# Changing a minibinder against a bacterial PEP-CTERM protein

The target is a bacterial PEP-CTERM protein-sorting domain-containing protein.

Target sequence: MKKKHLGICTGLTLIGMTGIAQAGLITIGTATYSGQDYNLIWDNDNNGKSVVWLDYSNTYGNRNWESQTSWAAGLDSNLTYNIAAQYSVSWDDNAWRLPSTADGPYVYGTNGNTTAGYNITSSEMGHLYYEENRGEFENLIKSSLVSWYWSGTEYTSNTDYAWSFNMYSGYQTIDRRDYGDGYGLAIRSGQVSTASPVPEPTTMLLFSVGLVGLAGLKRRKGKSV

Starting binder: EEEEEEKEFEKILEKLLKQSEKVFEFFEEVKDSDDKDLIAAPKNNLSHIVDAFFDVIKKFYKKTGKFDFKAFKQFLEIIREAN

Modelled complex:
């Protein structure tokens, strides 16, 4: 059951009742950064892992790979978390990071079974682009071919290079890590649970993204469009 | 106000030209590499930039009725150098 009325009523109440209105992204609160609040967006099944995105595009900081990596790694000490009362977050690690890509030899393709090119869903950003509703993000640059995001993954065969992703085109590639043209997007591994809600029989089971993490993740792949 | 929109498109085109120059630097660094896979990366990146360039030119023309011949010529010279 999909809800077309996302723009009118984006509350968890309606989406939780249907269970599959969104592609598995749920806003669970905010983090305050430099005096402004940015959404924390739970991605409950990014290639079998539970992760939280910070909805901050770092648009004023086109930077090289090291700068973006360092920016993400330093975020936790600069954030104040405002988790919504119905959620509890247990972080798996100590730091925010840039999104990861499955590293390997550079192999170009368009069928999704390669390390570079298009339709690759095995990277955290590729999963977000191809299988989730990126419309949940307010600050992600989705409309410009000239803008791309650094992955946190180095190209292991030659660490002068790192993986990157273009959120407009879905293009995954490598580039020199000292180029200063990339954006940074922050992600953190963590488990999200609902705080003892009153169980609603059918509606809640249909339809909270937190419950979708338990219910056949493979089936949800086709609903992110 | 149209003048400001034209300046924004010119900034985007200038960024694409800088990106293409960095792709040539990438290619020059890896063209003699034993890693054949690495050599392919700048070539595919250039193809992506070419698509982006024509997309931007098309959008600029649709919005303004103008075609940026200076930027187009500079881009063609960069493509020619890729040979």
């Amino acid at each position: 059951m999909k809800k077309k009325h996302l723009g009118i009523c984006t509350g968890l109440t309606l989406i939780g009742m249907t269970g599959i209105a969104q592609a598995g992204l749920i806003t669970i609160g905010t983090a305050t950064y430099s005096g402004q609040d940015y959404n924390l967006i739970w991605d409950n099944d990014n290639n079998g892992k539970s992760v939280v995105w910070l909805d901050y595009s770092n648009t004023y900081g086109n930077r090289n790979w090291e700068s973006q990596t360092s920016w993400a790694a330093g975020l936790d000490s600069n954030l104040t978390y405002n988790i919504a009362a119905q959620y509890s977050v247990s972080w798996d690690d100590n730091a925010w990071r840039l999104p990861s890509t499955a590293d390997g030899p550079y192999v170009y393709g368009t069928n999704g079974n390669t390390t570079a090119g298009y339709n690759i869903t095995s990277s955290e950003m590729g999963h977000l682009y191809y299988e989730e509703n990126r419309g949940e993000f307010e600050n992600l640059i989705k409309s410009s071919l000239v803008s791309w995001y650094w992955s946190g993954t180095e190209y292991t065969s030659n660490t002068d290079y790192a993986w990157s992703f273009n959120m407009y085109s879905g293009y995954q590639t490598i580039d020199r890590r000292d180029y200063g043209d990339g954006y940074g997007l922050a992600i953190r591994s963590g488990q999200v649970s609902t705080a003892s809600p009153v169980p609603e029989p059918t509606t809640m089971l249909l339809f909270s993204v937190g419950l979708v993490g338990l219910a056949g993740l493979k089936r949800r792949k086709g609903k992110s469009v | 106000e149209e003048e400001e929109e034209e300046k924004e498109f010119e900034k985007i085109l200038e960024k694409l030209l800088k990106q293409s120059e960095k792709v040539f630097e990438f290619f020059e660094e890896v063209k003699d590499s034993d890693d054949k896979d690495l050599i392919a990366a700048p070539k595919n990146n250039l193809s992506h930039i070419v698509d982006a360039f024509f997309d931007v030119i098309k959008k600029f023309y649709k919005k303004t009725g103008k075609f940026d011949f200076k930027a187009f010529k500079q881009f063609l010279e960069i493509i020619r150098e890729a040979n």

All structures and binding effects here are computed predictions, not measurements.

## Step 1: Lys59→Ser

Lys59, on the binder's second helix, only grazes the target's Tyr168. Lys59→Ser yields a binder predicted to grip about as firmly as the baseline, which is the starting design.

Serine makes no lasting contact, and the hydrogen bond from binder Gln19 to the target's Val146 backbone disappears. The lysine probably contributes little, and the baseline stands.

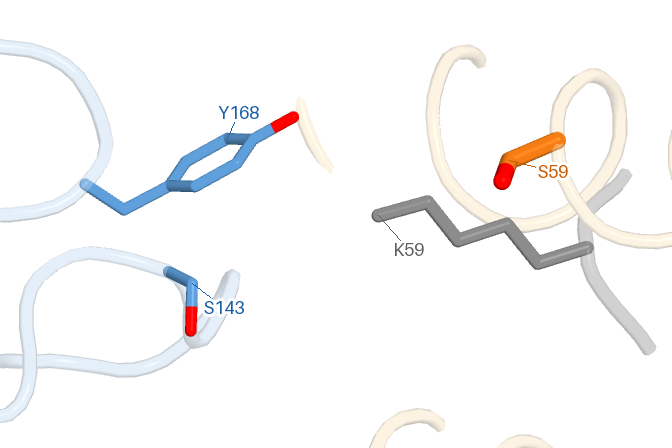
Lys59→Ser near the target's Ser143 and Tyr168, with the old side chain gray, the new one orange and target residues blue. Each close-up shows one of several predicted models, with close polar atoms joined by dashes; some don't hold up in repeat predictions, and the text doesn't count them.

## Step 2: Gln19→Val and Lys22→Leu

On the first helix, Gln19 hydrogen-bonds to the target's Val146 backbone and rests against Trp148. Lys22 lies against target Tyr179, bonding to it through the backbone, and forms a salt bridge with Asp181. With both changes, the modelled complex seems far more loosely bound, so they are dropped.

The binder can no longer be placed reliably. Neither hydrocarbon side chain can make a hydrogen bond or salt bridge, which may explain the loss, though the blame cannot be divided.

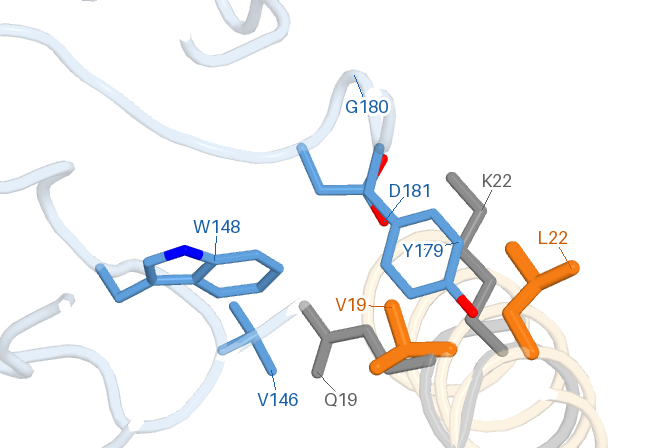
Gln19→Val and Lys22→Leu laid onto the earlier design's pose, beside target Val146, Trp148, Tyr179 and Asp181.

## Step 3: Glu25→Tyr

Glu25, on the first helix, brushes the target's Tyr179. With tyrosine here, predicted affinity roughly matches the baseline.

The new ring settles against Tyr179, while binder Glu29 stops leaning on target Arg176. The gain and loss may offset each other, and the change is not kept.

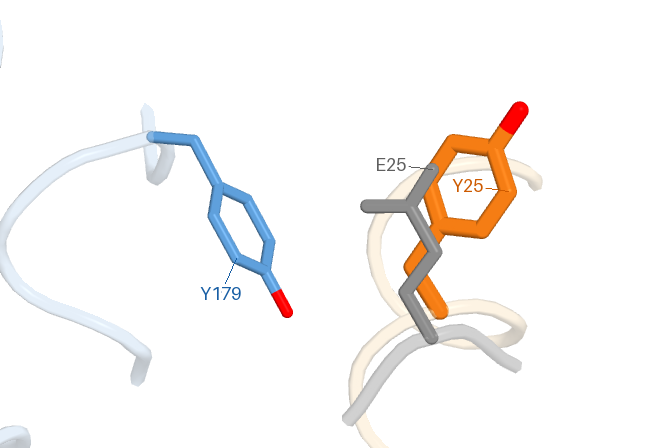
Glu25→Tyr beside the target's Tyr179.

## Step 4: Leu16→Tyr and Asn44→Leu

Leu16, on the first helix, sits against the target's Val146. Asn44, on the second, hydrogen-bonds to target Tyr106, touches Tyr108 and makes a backbone hydrogen bond to Tyr171. Together the changes are predicted to hinder binding severely, and both are discarded.

Tyr16 leaves Val146 and only skims target Leu145, Ser147 and Asn166. Leu44 keeps its neighbours but loses the hydrogen bond to Tyr106. The bonds from binder Gln19 to target Val146 and binder Asp35 to target Tyr155 also go. A poorer fit around Val146 is plausible, but either change could be responsible.

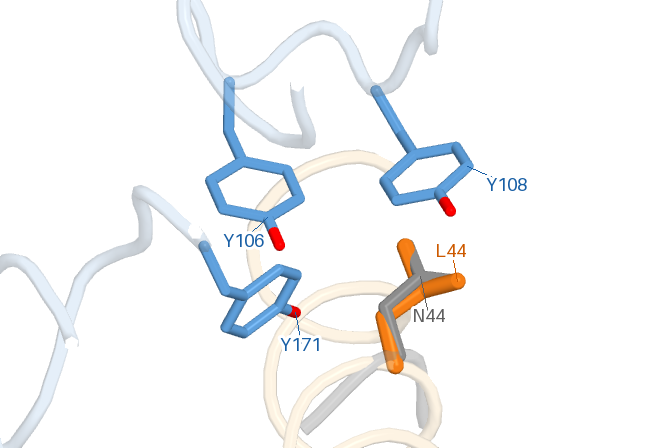
Asn44→Leu among the target's Tyr106, Tyr108 and Tyr171.

## Step 5: Leu16→Trp

This time Leu16, the neighbour of target Val146, changes alone. Should it become tryptophan, recognition of the target is expected to continue much as before.

Trp16 stays against Val146, and binder Gln19 now nestles there too. The position seems to have room for a large ring, so bulk alone is unlikely to explain the previous step. Leucine stays.

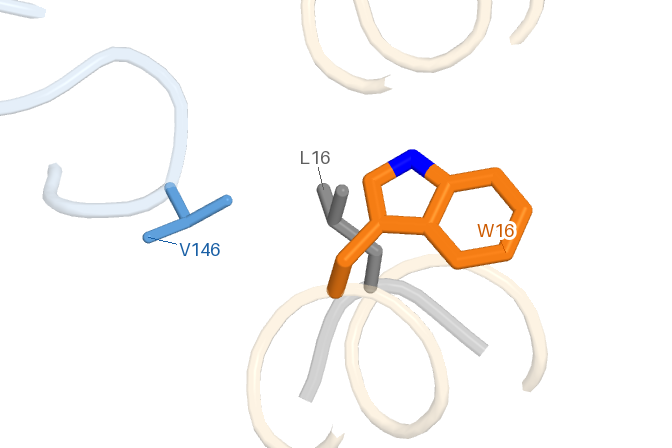
Leu16→Trp beside the target's Val146.

## Step 6: Phe26→Ile and Lys59→Val

Phe26, on the first helix, lies against the target's Tyr161 and Ile174, while Lys59 grazes Tyr168. In prediction, the variant looks like neither a better nor a worse binder than the baseline.

Ile26 keeps Tyr161 and trades Ile174 for Arg176, and Val59 makes no steady contact. Binder His48 gains contact with target Trp148, but binder Glu29 and Asp35 lose hydrogen bonds to target Tyr161 and Tyr155. A smaller hydrophobic residue apparently suffices at position 26, at least in this pairing. Neither change is kept.

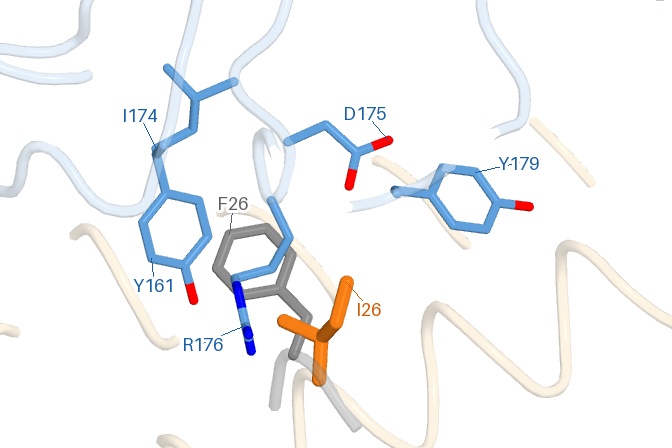
Phe26→Ile near the target's Tyr161, Ile174 and Arg176.

## Step 7: His48→Asn

His48, on the second helix, hydrogen-bonds to the target's Ser169 and rests on Tyr171. His48→Asn yields a binder expected to hold on about as firmly as the baseline.

Asparagine keeps the Tyr171 contact and bonds to target Tyr118 instead of Ser169. Exchanging one polar partner for another is probably an even trade, and the baseline is unchanged.

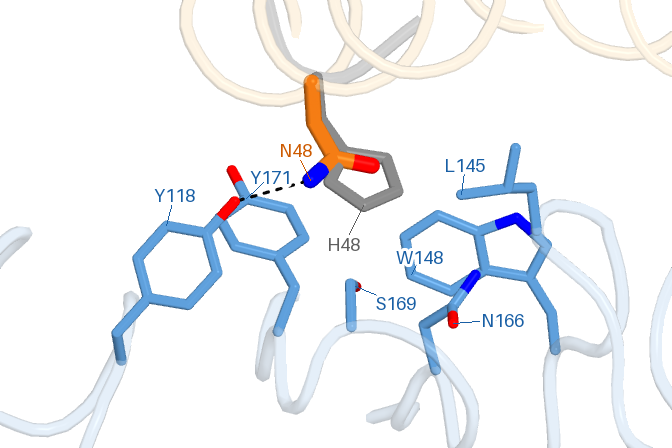
His48→Asn among the target's Tyr118, Ser169 and Tyr171.

## Step 8: Ala52→Met

Ala52, on the second helix, scarcely reaches the target's Leu145. With Ala52→Met, the modelled complex seems more tightly bound.

Methionine reaches target Val146, and binder Asp55 comes to rest against target Tyr168. The long, flexible, nonpolar side chain probably covers hydrophobic surface that alanine leaves open. This variant becomes the baseline.

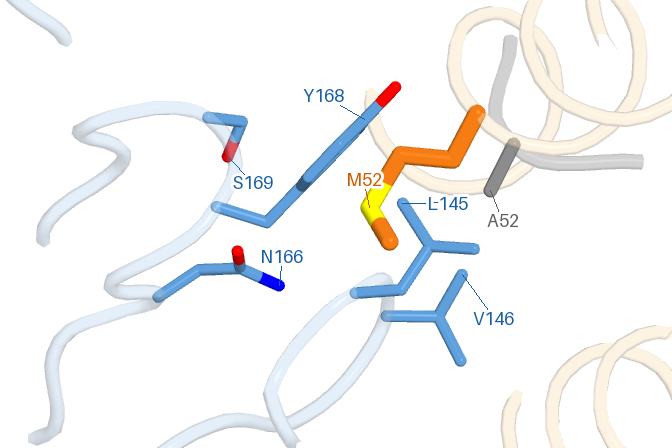
Ala52→Met near the target's Leu145, Val146 and Tyr168.

## Step 9: Lys22→Arg and His48→Asn

In the new baseline, Lys22 keeps its contact and backbone hydrogen bond with the target's Tyr179 but has no salt bridge to Asp181. His48 touches target Asn166 and Tyr171 and bonds to Ser169. With both replaced, predicted affinity increases, and the pair is carried forward.

Arg22 holds Tyr179 and restores the Asp181 salt bridge, while Asn48 bonds to both Tyr118 and Ser169. Binder Gln19, Phe26 and Asn45 gain contacts, and Ala40 and Asp55 lose some. Arginine's long reach and broad charged tip may suit Asp181. Since Asn48 alone was neutral, it is tempting to credit Arg22, but that comparison lacked Met52, so the credit stays with the pair.

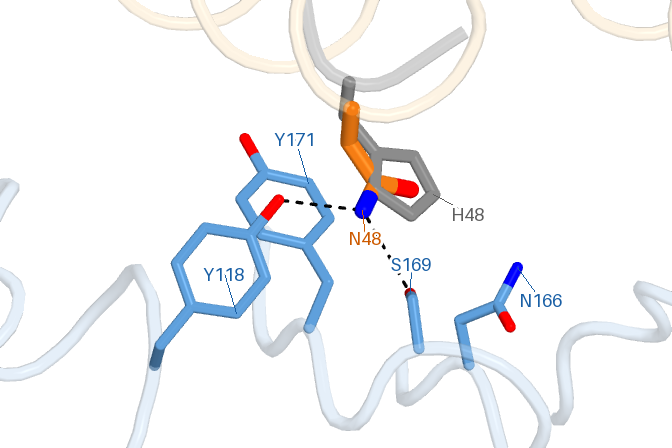
His48→Asn beside the target's Tyr118, Asn166, Ser169 and Tyr171.

## Step 10: Asp37→Val

Asp37, near the start of the second helix, lies against the target's Tyr106. For this binder, Asp37→Val is predicted to hinder binding greatly, so aspartate stays.

No dependable binding pose emerges, a larger effect than the old contact explains. Aspartate often stabilizes a helix's first turn, whereas branched valine suits helices poorly, so the cause may lie partly in the binder's own shape.

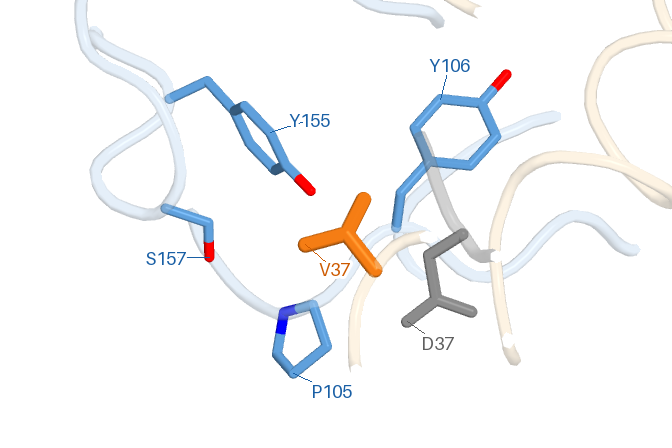
Asp37→Val near the target's Pro105, Tyr106 and Tyr155.

## Step 11: Glu6→Ala

Glu6, early in the first helix, has no stable contact with the target. Should it become alanine, predicted recognition will remain about the same.

Ala6 is equally uninvolved, probably being too distant to matter, although binder Val56 slips off target Tyr168. The baseline stands.

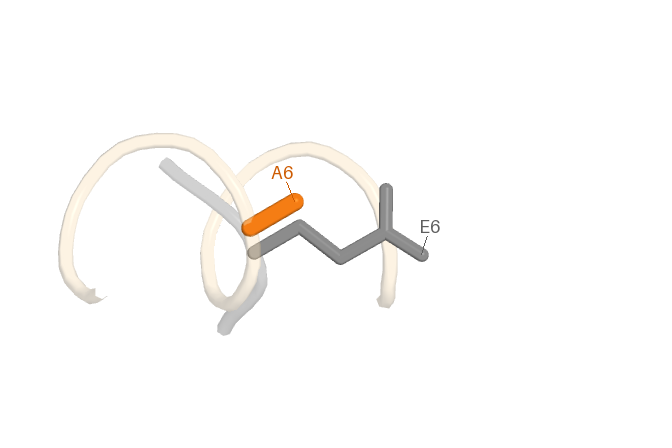
Glu6→Ala, with no target residue close enough to draw.

## Step 12: Lys59→Asp

In the current baseline, Lys59 hydrogen-bonds to the target's Tyr168. The Lys59→Asp variant is predicted to be neither a better nor a worse binder, and is set aside.

Aspartate loses that bond, and binder Val56 also parts from Tyr168. With serine, valine and now a reversed charge tolerated, position 59 appears peripheral.

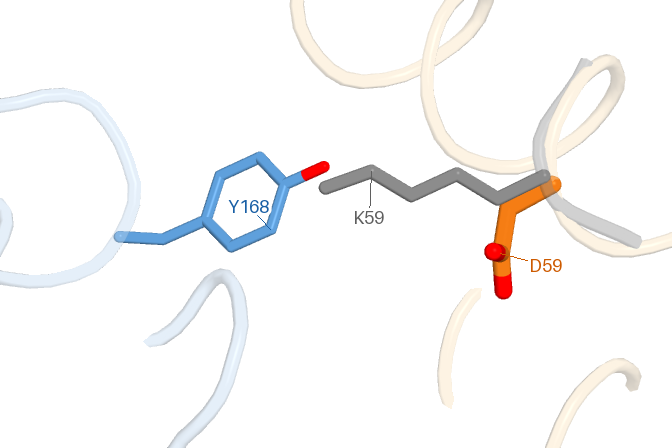
Lys59→Asp near the target's Tyr168.

## Step 13: Val56→Leu

Val56, on the second helix, leans on the target's Tyr168. Val56→Leu yields a binder with much the same predicted grip as the baseline.

Though larger, leucine finds no lasting partner, while binder Asp35 regains its hydrogen bond to target Tyr155. The Tyr168 contact again seems dispensable. Valine remains.

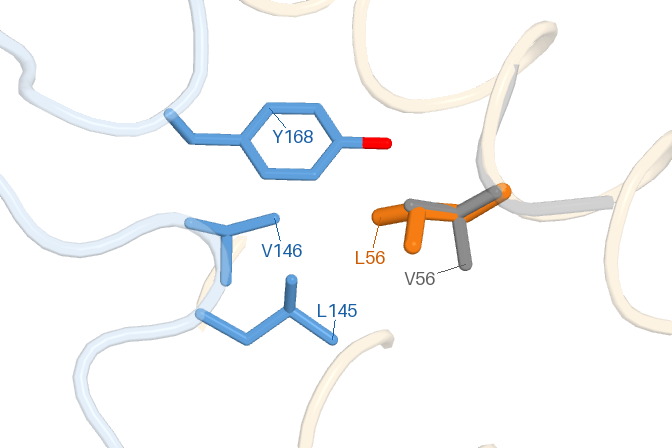
Val56→Leu near the target's Leu145, Val146 and Tyr168.

## Step 14: Asn44→Gly

Asn44 still bonds to the target's Tyr106, touches Tyr108 and makes its backbone hydrogen bond to Tyr171. With Asn44→Gly, the modelled complex seems just about as tightly bound, and the baseline holds.

Of these contacts, only the backbone bond survives. Binder Arg22 moves its salt bridge from target Asp181 to Asp175 and loses its bond to Tyr179, while binder Phe26 and Asp35 gain contacts and Gln19 leaves target Trp148. The asparagine side chain appears optional, so its lost hydrogen bond is unlikely to explain step 4 by itself.

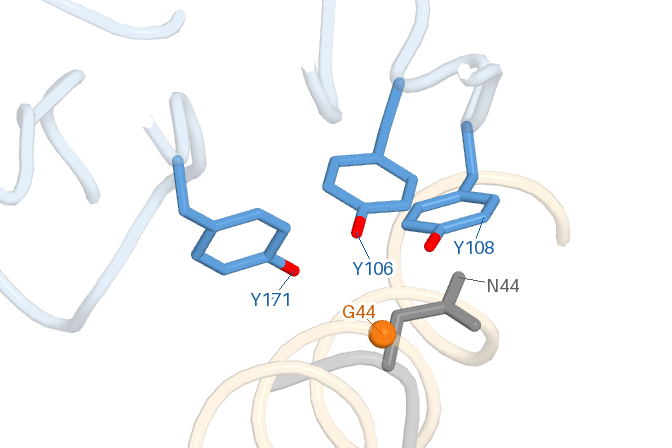
Asn44→Gly beside the target's Tyr106, Tyr108 and Tyr171.

## Step 15: Ser20→Met and Asn44→Gly

Ser20, on the first helix, makes no regular contact with the target, while Asn44 engages target Tyr106, Tyr108 and Tyr171. With both changed, computed affinity roughly matches the baseline, and neither is kept.

Met20 finds no partner, Gly44 keeps only its backbone bond, and Arg22 again switches to target Asp175. Unlike at position 52, methionine seems to have no target surface to cover here.

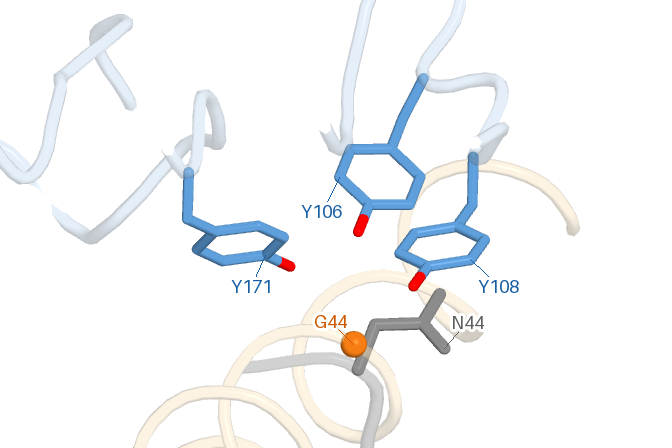
Asn44→Gly, in the variant also carrying Ser20→Met, near target Tyr106, Tyr108 and Tyr171.

## The final design

The best design comes from step 9 and carries Lys22→Arg, His48→Asn and Ala52→Met. It is predicted to bind better than the start, with a confidently modelled interface.

Final binder: EEEEEEKEFEKILEKLLKQSERVFEFFEEVKDSDDKDLIAAPKNNLSNIVDMFFDVIKKFYKKTGKFDFKAFKQFLEIIREAN

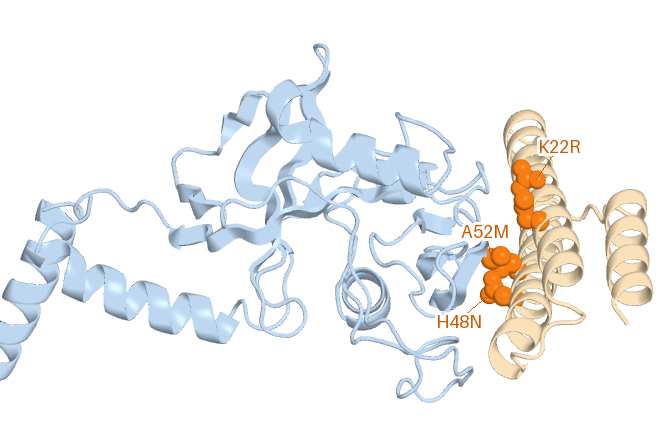
The final complex, with the target pale blue, the binder pale orange and side chains that differ from the start as orange spheres.

## What this target wants

The predictions favor nonpolar cover for the target's Val146, supplied by binder Ile12, Leu16 and Met52. Methionine at 52 is the only change that improves predicted binding alone, and in the final design it also touches target Asn166, Tyr168 and Ser169. Binder Phe26, Leu38 and Ala41 provide further hydrophobic contact around target Tyr161, Ile174 and Tyr106.

Elsewhere, the predictions favor polar side chains: Gln19 for the target's Val146 backbone, and Arg22 near target Asp181 together with Asn48 between target Tyr118 and Ser169. Binder Asn45 bonds to target Tyr171, Thr173 and Ile174, and binder Glu29 pairs with target Arg176, though neither is varied here.

The changes to avoid are valine in place of Asp37, the nonpolar pair Val19 and Leu22, and Tyr16 combined with Leu44. Binder positions 6, 20, 25, 56 and 59 tolerate the replacements tried, with no predicted gain.